# A nanobody at the surface of a CdiI immunity protein

The target was a CdiI immunity protein domain-containing protein from Rossellomorea marisflavi. Its site consisted mainly of one helix and the loop that follows it.

Target sequence: MNLESKLEMFKYFLECYFNESANYEGLEELVNVFNEEQIDYRIRLYKELTYILNADHIDYAQDFIWIYGKRKMSKDKVYWLIELIQENVKTY

Starting binder, a 116-residue nanobody: EVQLVESGGGLVQAGGSLGLSCSASGLTFSSNAMGWYRQAPGKQREFVARIFTTGLTSYADTVKGRFTISRDNAKNTVYLQMNSLKPEDTAVYYCSSEDYDGNEYWGQGTLVTVSS

The predicted pose of the binder on its target:
């Protein structure tokens, strides 16, 4: 089982919300727009990001963001991104 | 000094296969993303494939399913296996190395000609 198949919602978020045309200043608003998605999408995104943190996959997340989000992010920025999404995504 | 040296280019019939390799020296190979780009006559250089230190790979849509990138960190070498070649794959192929600090290194290129 590969890690990419476990991160399908994170891929969706990167491709459709935090994509090549997005910027860091608008990220919180992008998450607020994502809160219009159905509840199971929001719960899946939160859980996938928790898995990245708990399994210490930050290096993989960097590469994943480069592939699907079209940007190079430092490890500190990846932690910041995950925290911001998890603080703002509504899983209720 | 950083050197990337491509080899394996040549003339091949359409539908055929060709393997490229790129030997790297003067850099920490295991810490860099390695890749291939190509440039056809009169066109801009375009991305072909990249392989990351984590094992992730990324391909241009035009080569997905036909090309496979791989790396051997013990030999400081990256490979591009090209199958089902088409005349539009004719180009000079460049090996590249990139890191998260913005450093980029390029080889001198190897010519691949696909005849119809």
């Amino acid at each position: 089982m590969n890690l990419e198949s476990k991160l399908e919602m994170f891929k969706y978020f990167l491709e459709c919300y935090f994509n090549e045309s997005a910027n860091y200043e608008g990220l919180e608003e992008l998450v607020n727009v994502f809160n219009e998605e159905q509840i199971d999408y929001r719960i899946r995104l939160y859980k996938e990001l928790t898995y990245i943190l708990n399994a210490d996959h930050i290096d993989y997340a960097q590469d994943f963001i480069w592939i699907y989000g079209k940007r190079k992010m430092s490890k500190d920025k990846v932690y910041w991104l995950i925290e911001l999404i998890q603080e703002n995504v509504k899983t209720y | 000094e950083v050197q990337l040296v491509e080899s394996g280019g040549g003339l091949v019939q359409a539908g055929g296969s060709l393997g490229l390799s790129c030997s790297a020296s003067g850099l920490t190979f295991s810490s860099n993303a390695m890749g291939w780009y190509r440039q056809a006559p009169g066109k801009q250089r375009e991305f072909v494939a990249r392989i990351f230190t984590t094992g992730l790979t990324s391909y241009a849509d035009t080569v997905k399913g036909r090309f496979t990138i791989s790396r051997d960190n013990a030999k400081n070498t990256v490979y591009l296996q090209m199958n089902s070649l088409k005349p539009e794959d004719t180009a000079v192929y460049y090996c590249s190395s990139e890191d998260y600090d913005g450093n980029e290194y390029w080889g001198q290129g190897t010519l691949v000609t696909v005849s119809s």

Numbering runs sequentially along each chain and follows no antibody scheme. The target helix offered acidic D59 and D63, polar Q62, and the largely nonpolar Y60, F64, W66 and I67, while the loop supplied positively charged K72. The starting binder met the helix with A33 of CDR1 and with R50, F52, T54, L56 and S58 of CDR2. Its CDR3 residues E98 and Y100 spanned helix and loop.

Every complex described here was predicted, and every effect on binding was judged by computation rather than measured. Each trial made one or two replacements in the parent sequence, meaning the best design up to that point.

## CDR2 and CDR3 along the target helix

In trial 1, R50G+Y100F gave weaker computed binding to the target. In the parent sequence, binder R50 lay against target W66. Binder Y100 packed against target Q62, W66 and K72, and hydrogen-bonded to the D63 side chain and the backbone of Q62 and D63. Phenylalanine lacks tyrosine's hydroxyl and glycine has no side chain, so either loss could have mattered. The variant could not be placed reliably on the target and was dropped.

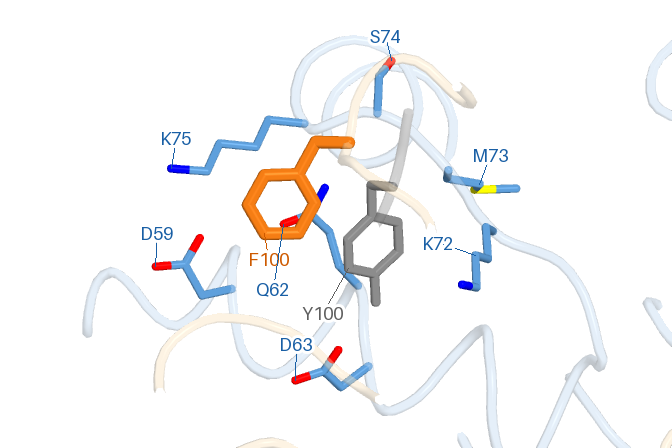
Y100F near target Q62, D63 and K72, with the old side chain in gray, the new one in orange and target residues in blue. Each close-up shows one of several predicted models, with close polar atoms joined by dashes; a bond that most other predictions lack is treated as absent in the text.

With F52M+T53R, in trial 2, the binder was predicted to hold the target far more tightly. Its M52 covered target D63, W66 and I67, as phenylalanine had. Binder T53 had lacked a steady partner, whereas R53 formed salt bridges with target D59 and D63, packed against D59, and hydrogen-bonded to Q62 and the D59 backbone. A long, positive side chain reaching two acids seemed the likeliest explanation, although neither replacement was tested alone. Both entered the parent sequence.

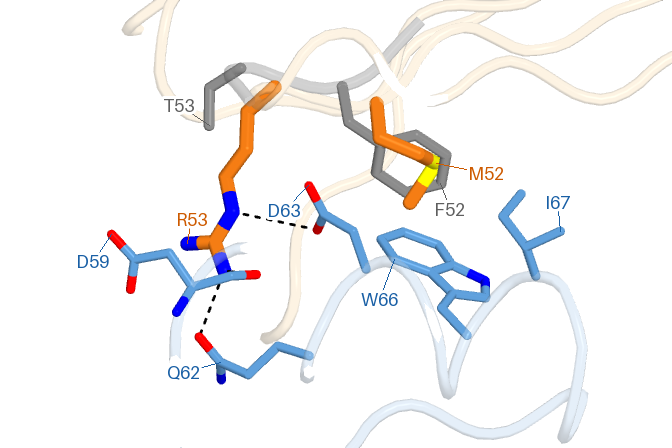
F52M+T53R with target D59, Q62, D63, W66 and I67.

Trial 3 built L56N+S58V from this new parent sequence, and the variant was modelled as much the weaker binder. Binder L56 had nestled among target Y60, D63, F64 and I67, and binder S58 had touched I67. No dependable complex emerged. Polar asparagine would plausibly suit that mostly nonpolar patch less well than leucine, but its effect could not be separated from valine's. Neither was kept.

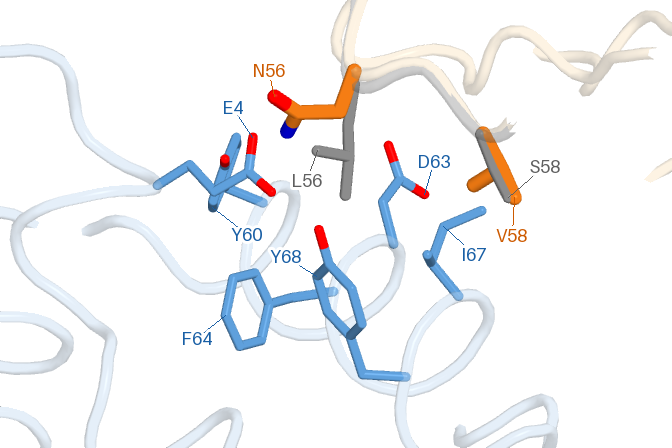
L56N+S58V laid onto the parent's pose, near target Y60, F64 and I67.

Trial 4 set L56W against the parent sequence, and its predicted binding was far inferior. The binder had no well-defined position on the target, leaving tryptophan's contacts unknown. Since both side chains are hydrophobic, the result suggested that the space beside target Y60, F64 and I67 also selected for size or shape. Leucine stayed.

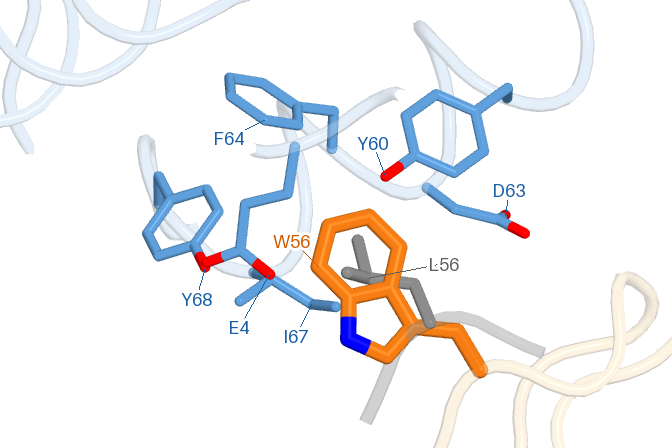
L56W among target Y60, D63, F64 and I67.

For M52F+L56F, in trial 5, the calculation gave much weaker binding, and the pair was discarded. Binder M52 and L56 had shared target D63 and I67 as packing partners, but no trustworthy arrangement was found for the two rings. The starting design had accommodated F52, which cast some suspicion on the added bulk at position 56, though losing the flexible methionine may also have counted.

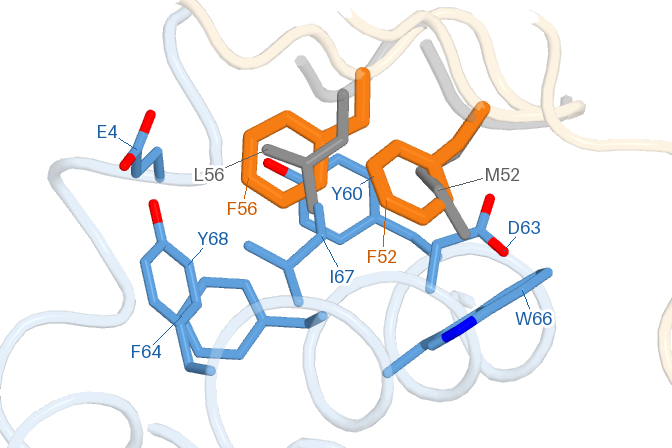
M52F+L56F with target Y60, D63, F64, W66 and I67.

With Y100P, in trial 6, the modelled binder appeared to bind far less tightly, so tyrosine was retained. The variant's placement was uncertain. Proline could supply neither the hydroxyl for hydrogen bonding near target Q62 and D63 nor the broad ring that had rested against W66 and K72. Its constrained backbone may also have reshaped CDR3.

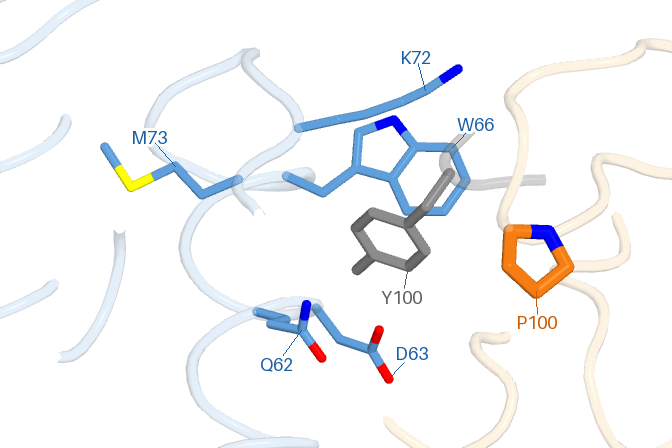
Y100P beside target Q62, D63, W66 and K72.

The M52E+Y100Q variant of trial 7 was predicted to be by far the weaker binder and was set aside. It yielded no reliable contacts to inspect. Glutamate would have put a negative charge where binder M52 touched target D63 and two hydrophobic residues. Glutamine could still form hydrogen bonds at binder position 100, but had no aromatic face to offer target W66. Either change could have been responsible.

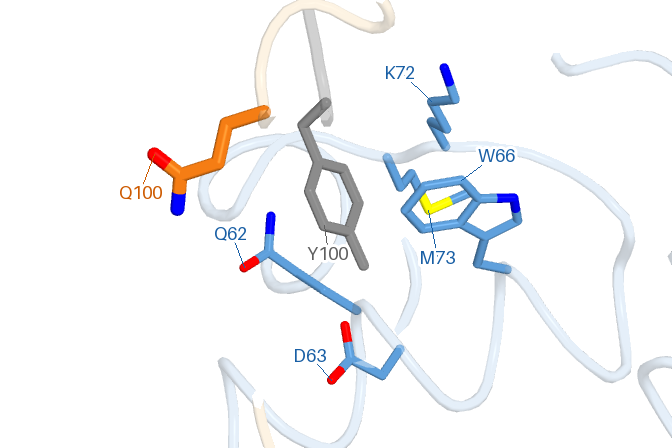
Y100Q laid onto the parent's pose, near target Q62, D63, W66 and K72.

Compared with the parent sequence in trial 8, R53H was greatly inferior in computed binding. Binder R53 had bridged target D59 and D63, and the histidine variant found no convincing fit. Histidine is shorter and mostly uncharged near neutral pH, so it probably could not reproduce those salt bridges. The starting design had docked without them, however, so their loss may not have been the whole story. Arginine remained.

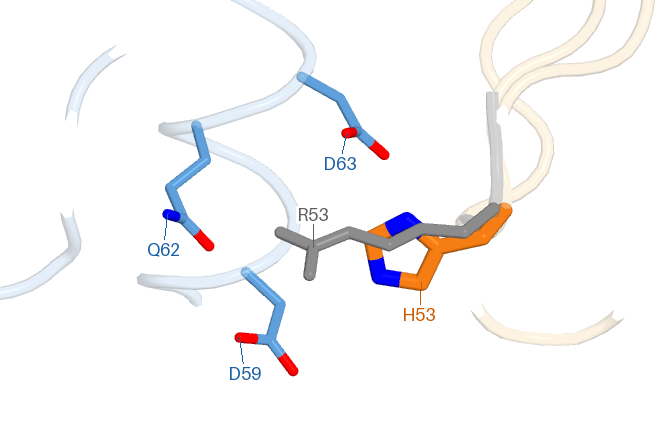
R53H facing target D59, Q62 and D63.

In trial 9, A33R+S58L produced much weaker predicted binding and was rejected. The binder's small A33 had sat against target W66, and its S58 against I67. An arginine may have been too large and too polar for alanine's place beside the tryptophan. With two replacements and no credible complex, that remained an inference.

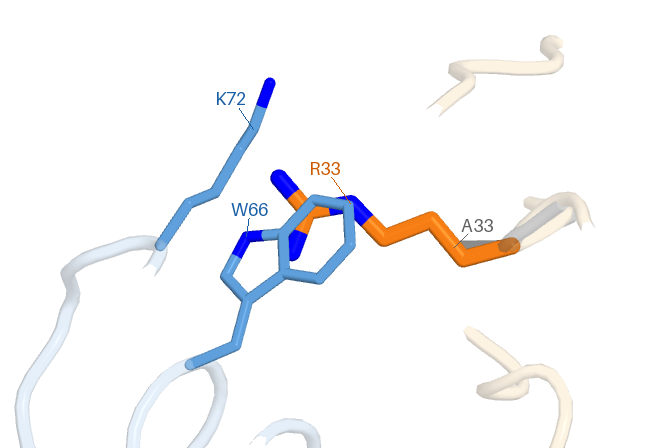
A33R laid onto the parent's pose, with target W66 and K72.

## The flanks of the site, from target D59 to K72

With R53G+E98S, in trial 10, the binder was expected to bind less tightly, and the parent sequence stood. Binder G53 only grazed target D63, losing arginine's salt bridges and hydrogen bonds. Binder S98 still touched target W66 but gave up glutamate's packing and salt bridge with K72. Charge pairs thus vanished on both flanks, a plausible cause of the decline. The contacts did not explain why this cost less than R53H alone.

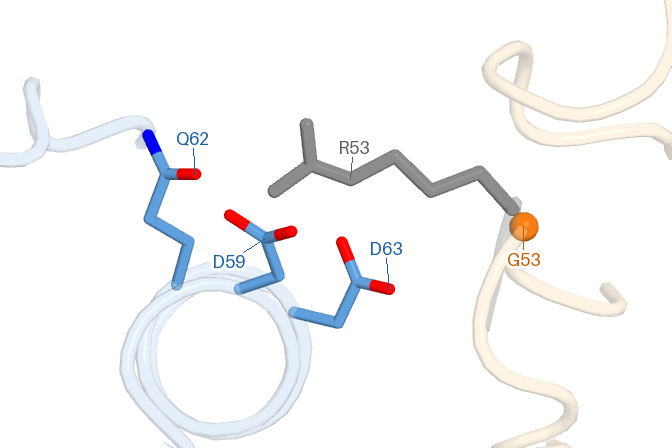
R53G opposite target D59, Q62 and D63.

Trial 11 built S58D+G102T from the parent sequence, and the variant was modelled as the stronger binder. Its D58 lay against target I67, as serine had, and its T102 brushed target K72 as lightly as glycine had. These unchanged contacts neither accounted for the gain nor showed which replacement produced it. Both were carried forward.

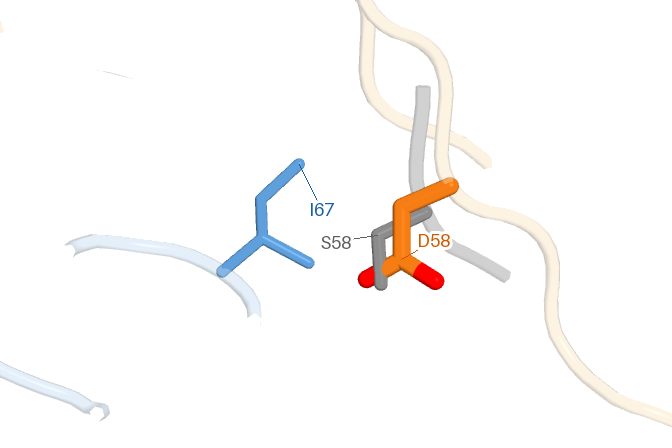
S58D next to target I67.

Trial 12 set T102D against that updated parent sequence, and its predicted binding was superior. Where threonine had scarcely reached target K72, binder D102 formed a salt bridge with it. The lysine already paired with binder E98, so it now had two acidic partners. Because this replacement came alone, the gain belonged to it, most likely through the added charge attraction. D102 joined the parent sequence.

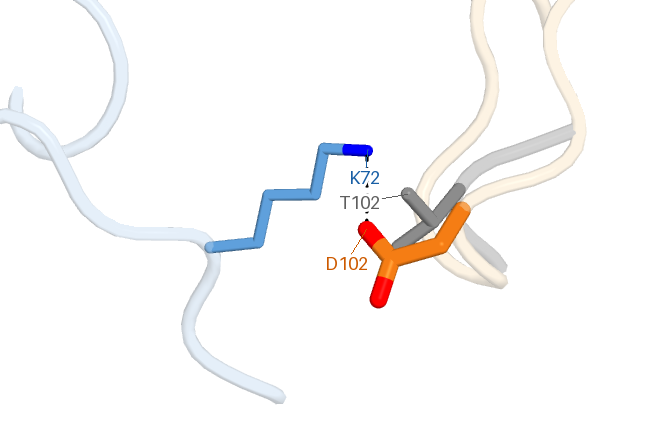
T102D next to target K72.

## The helix face and the binder loops around it

For L56D, in trial 13, computed binding was much weaker. Leucine had packed against target Y60, D63, F64 and I67, whereas aspartate made only glancing contact with Y60 and I67. The loss spread, as binder T54 stopped packing against target D59 and D63, and binder E98 against K72. A charged group was probably costly on this nonpolar patch, especially beside acidic D63. Leucine was kept.

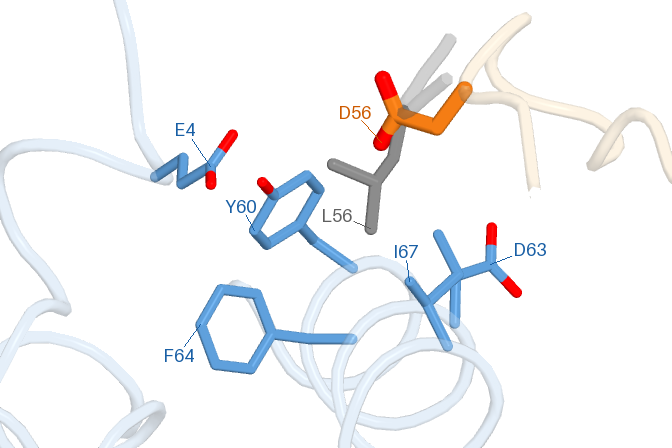
L56D among target E4, Y60, D63, F64 and I67.

With N32Y, in trial 14, the binder was predicted to bind more tightly, and the replacement was adopted. Neither asparagine nor tyrosine at this CDR1 position touched the target consistently, although binder L56 gained a contact with target E4. Tyrosine may have influenced how the binder's loops sat, but the contacts offered no direct explanation.

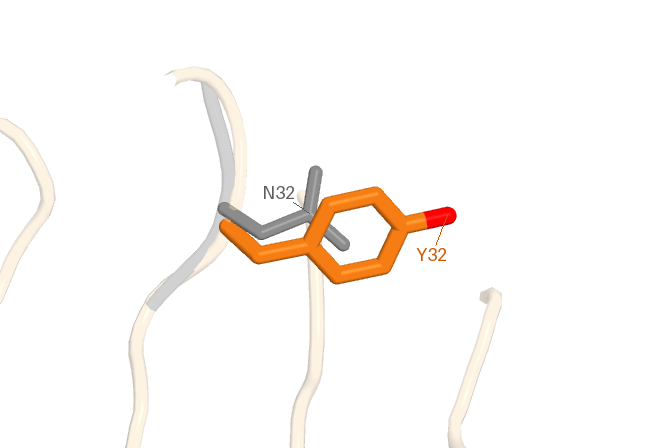
N32Y, with no target residue close enough to be drawn.

The M52G+Y100V variant of trial 15 was computed to be much the weaker binder and was not retained. Its G52 lost target W66 and merely skimmed D63 and I67. Its V100 kept W66 but lost tyrosine's hydrogen bonds and the packing against target Q62 and K72. Binder R50 also came to lie against target I67, close to the like charge of K70. Shrinking two central side chains probably left the helix poorly covered.

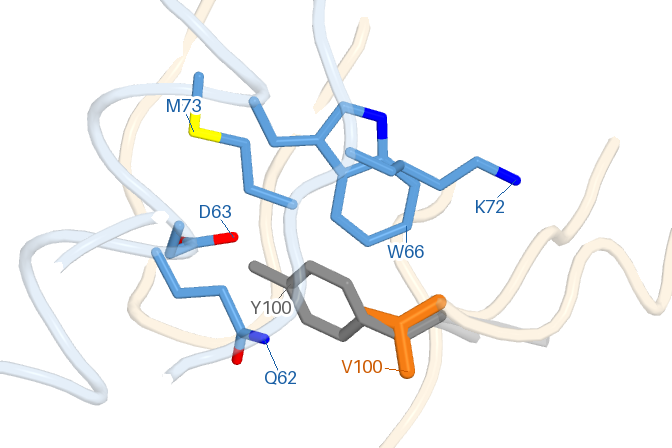
Y100V beside target Q62, D63, W66 and K72.

Set against the parent sequence in trial 16, M52D+R53I was far inferior in predicted binding and was dropped. No clear binding geometry emerged. Judging from the old contacts, the pair would have placed an acid near target D63 while removing the binder's positive partner for D59 and D63. Attraction may therefore have turned into repulsion.

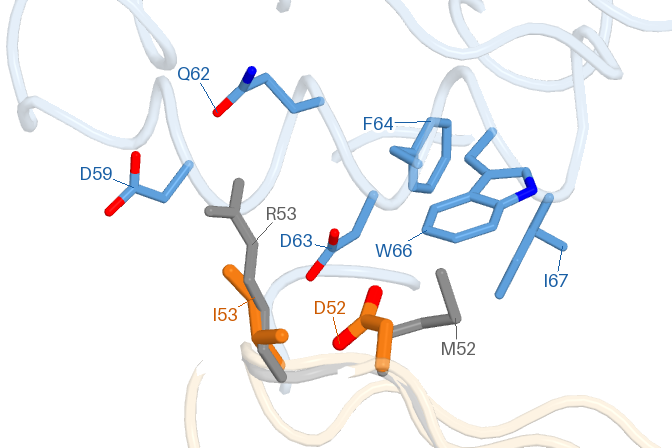
M52D+R53I laid onto the parent's pose, near target D59, Q62, D63, W66 and I67.

In trial 17, D99F+Y100L gave much weaker modelled binding, leaving the parent sequence unchanged. Binder D99 had hydrogen-bonded to target K72 through its backbone, a bond that phenylalanine could in principle preserve if the loop held its shape. Leucine at position 100 offered nonpolar bulk without tyrosine's ring or hydroxyl. The complex was too uncertain to show which contacts survived, and neither replacement could be blamed alone.

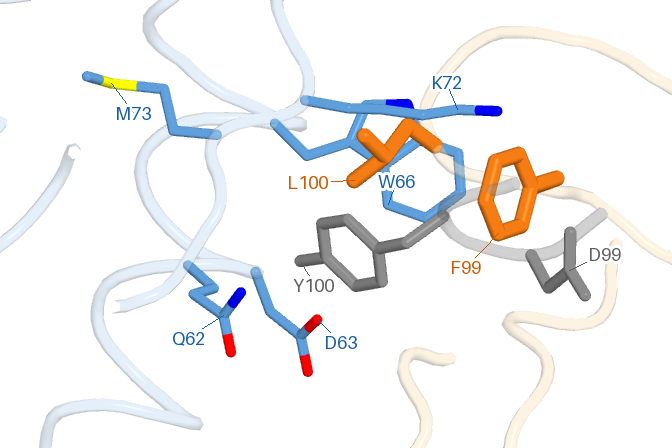
D99F+Y100L laid onto the parent's pose, near target Q62, D63, W66 and K72.

With M52N+R53K, in trial 18, the binder was predicted to bind far less tightly, and neither replacement was kept. It could not be positioned with confidence. Lysine preserved the charge but lacked arginine's branched tip, which can engage several partners such as target D59, Q62 and D63. Asparagine was shorter and more polar than the methionine that had covered target W66 and I67. Whether lysine alone would have served remained open.

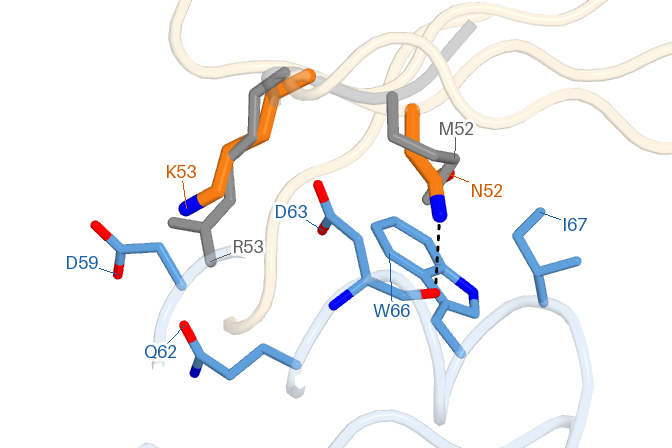
M52N+R53K with target D59, Q62, D63, W66 and I67.

## The whole interface

The best design overall came from trial 14 and differed from the start by N32Y+F52M+T53R+S58D+G102D. Its interface was modelled with confidence, and its predicted binding was far stronger than the starting design's.

Final sequence: EVQLVESGGGLVQAGGSLGLSCSASGLTFSSYAMGWYRQAPGKQREFVARIMRTGLTDYADTVKGRFTISRDNAKNTVYLQMNSLKPEDTAVYYCSSEDYDDNEYWGQGTLVTVSS

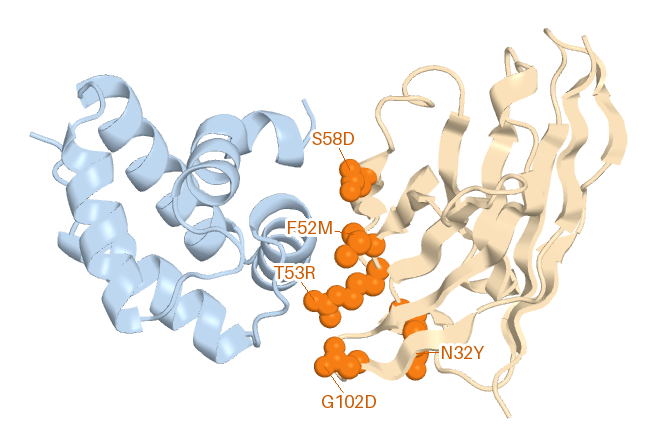
The whole final complex, with the target in pale blue, the binder in pale orange and the side chains that differ from the start as orange spheres.

The predictions favored a binder that covered the helix's nonpolar face and matched the charges on either side. At the center, they preferred flexible M52 against target W66 and I67, medium-sized aliphatic L56 against Y60, F64 and I67, and Y100, which combined aromatic packing with hydrogen bonds to target Q62 and D63. On the flanks, they favored arginine at binder position 53 for target D59 and D63, and acids at 98 and 102 for K72. The binder's small A33, hydrogen-bonding T54 and D99 backbone supported these contacts. Y32 helped for unclear reasons, and the contribution of D58 was never isolated.

Single replacements argued most directly against tryptophan or aspartate at binder position 56, histidine at 53 and proline at 100. Paired replacements added less certain warnings against a tiny, polar or acidic residue at 52, a large charged one at 33, and other substitutes for Y100 that gave up its ring or hydroxyl.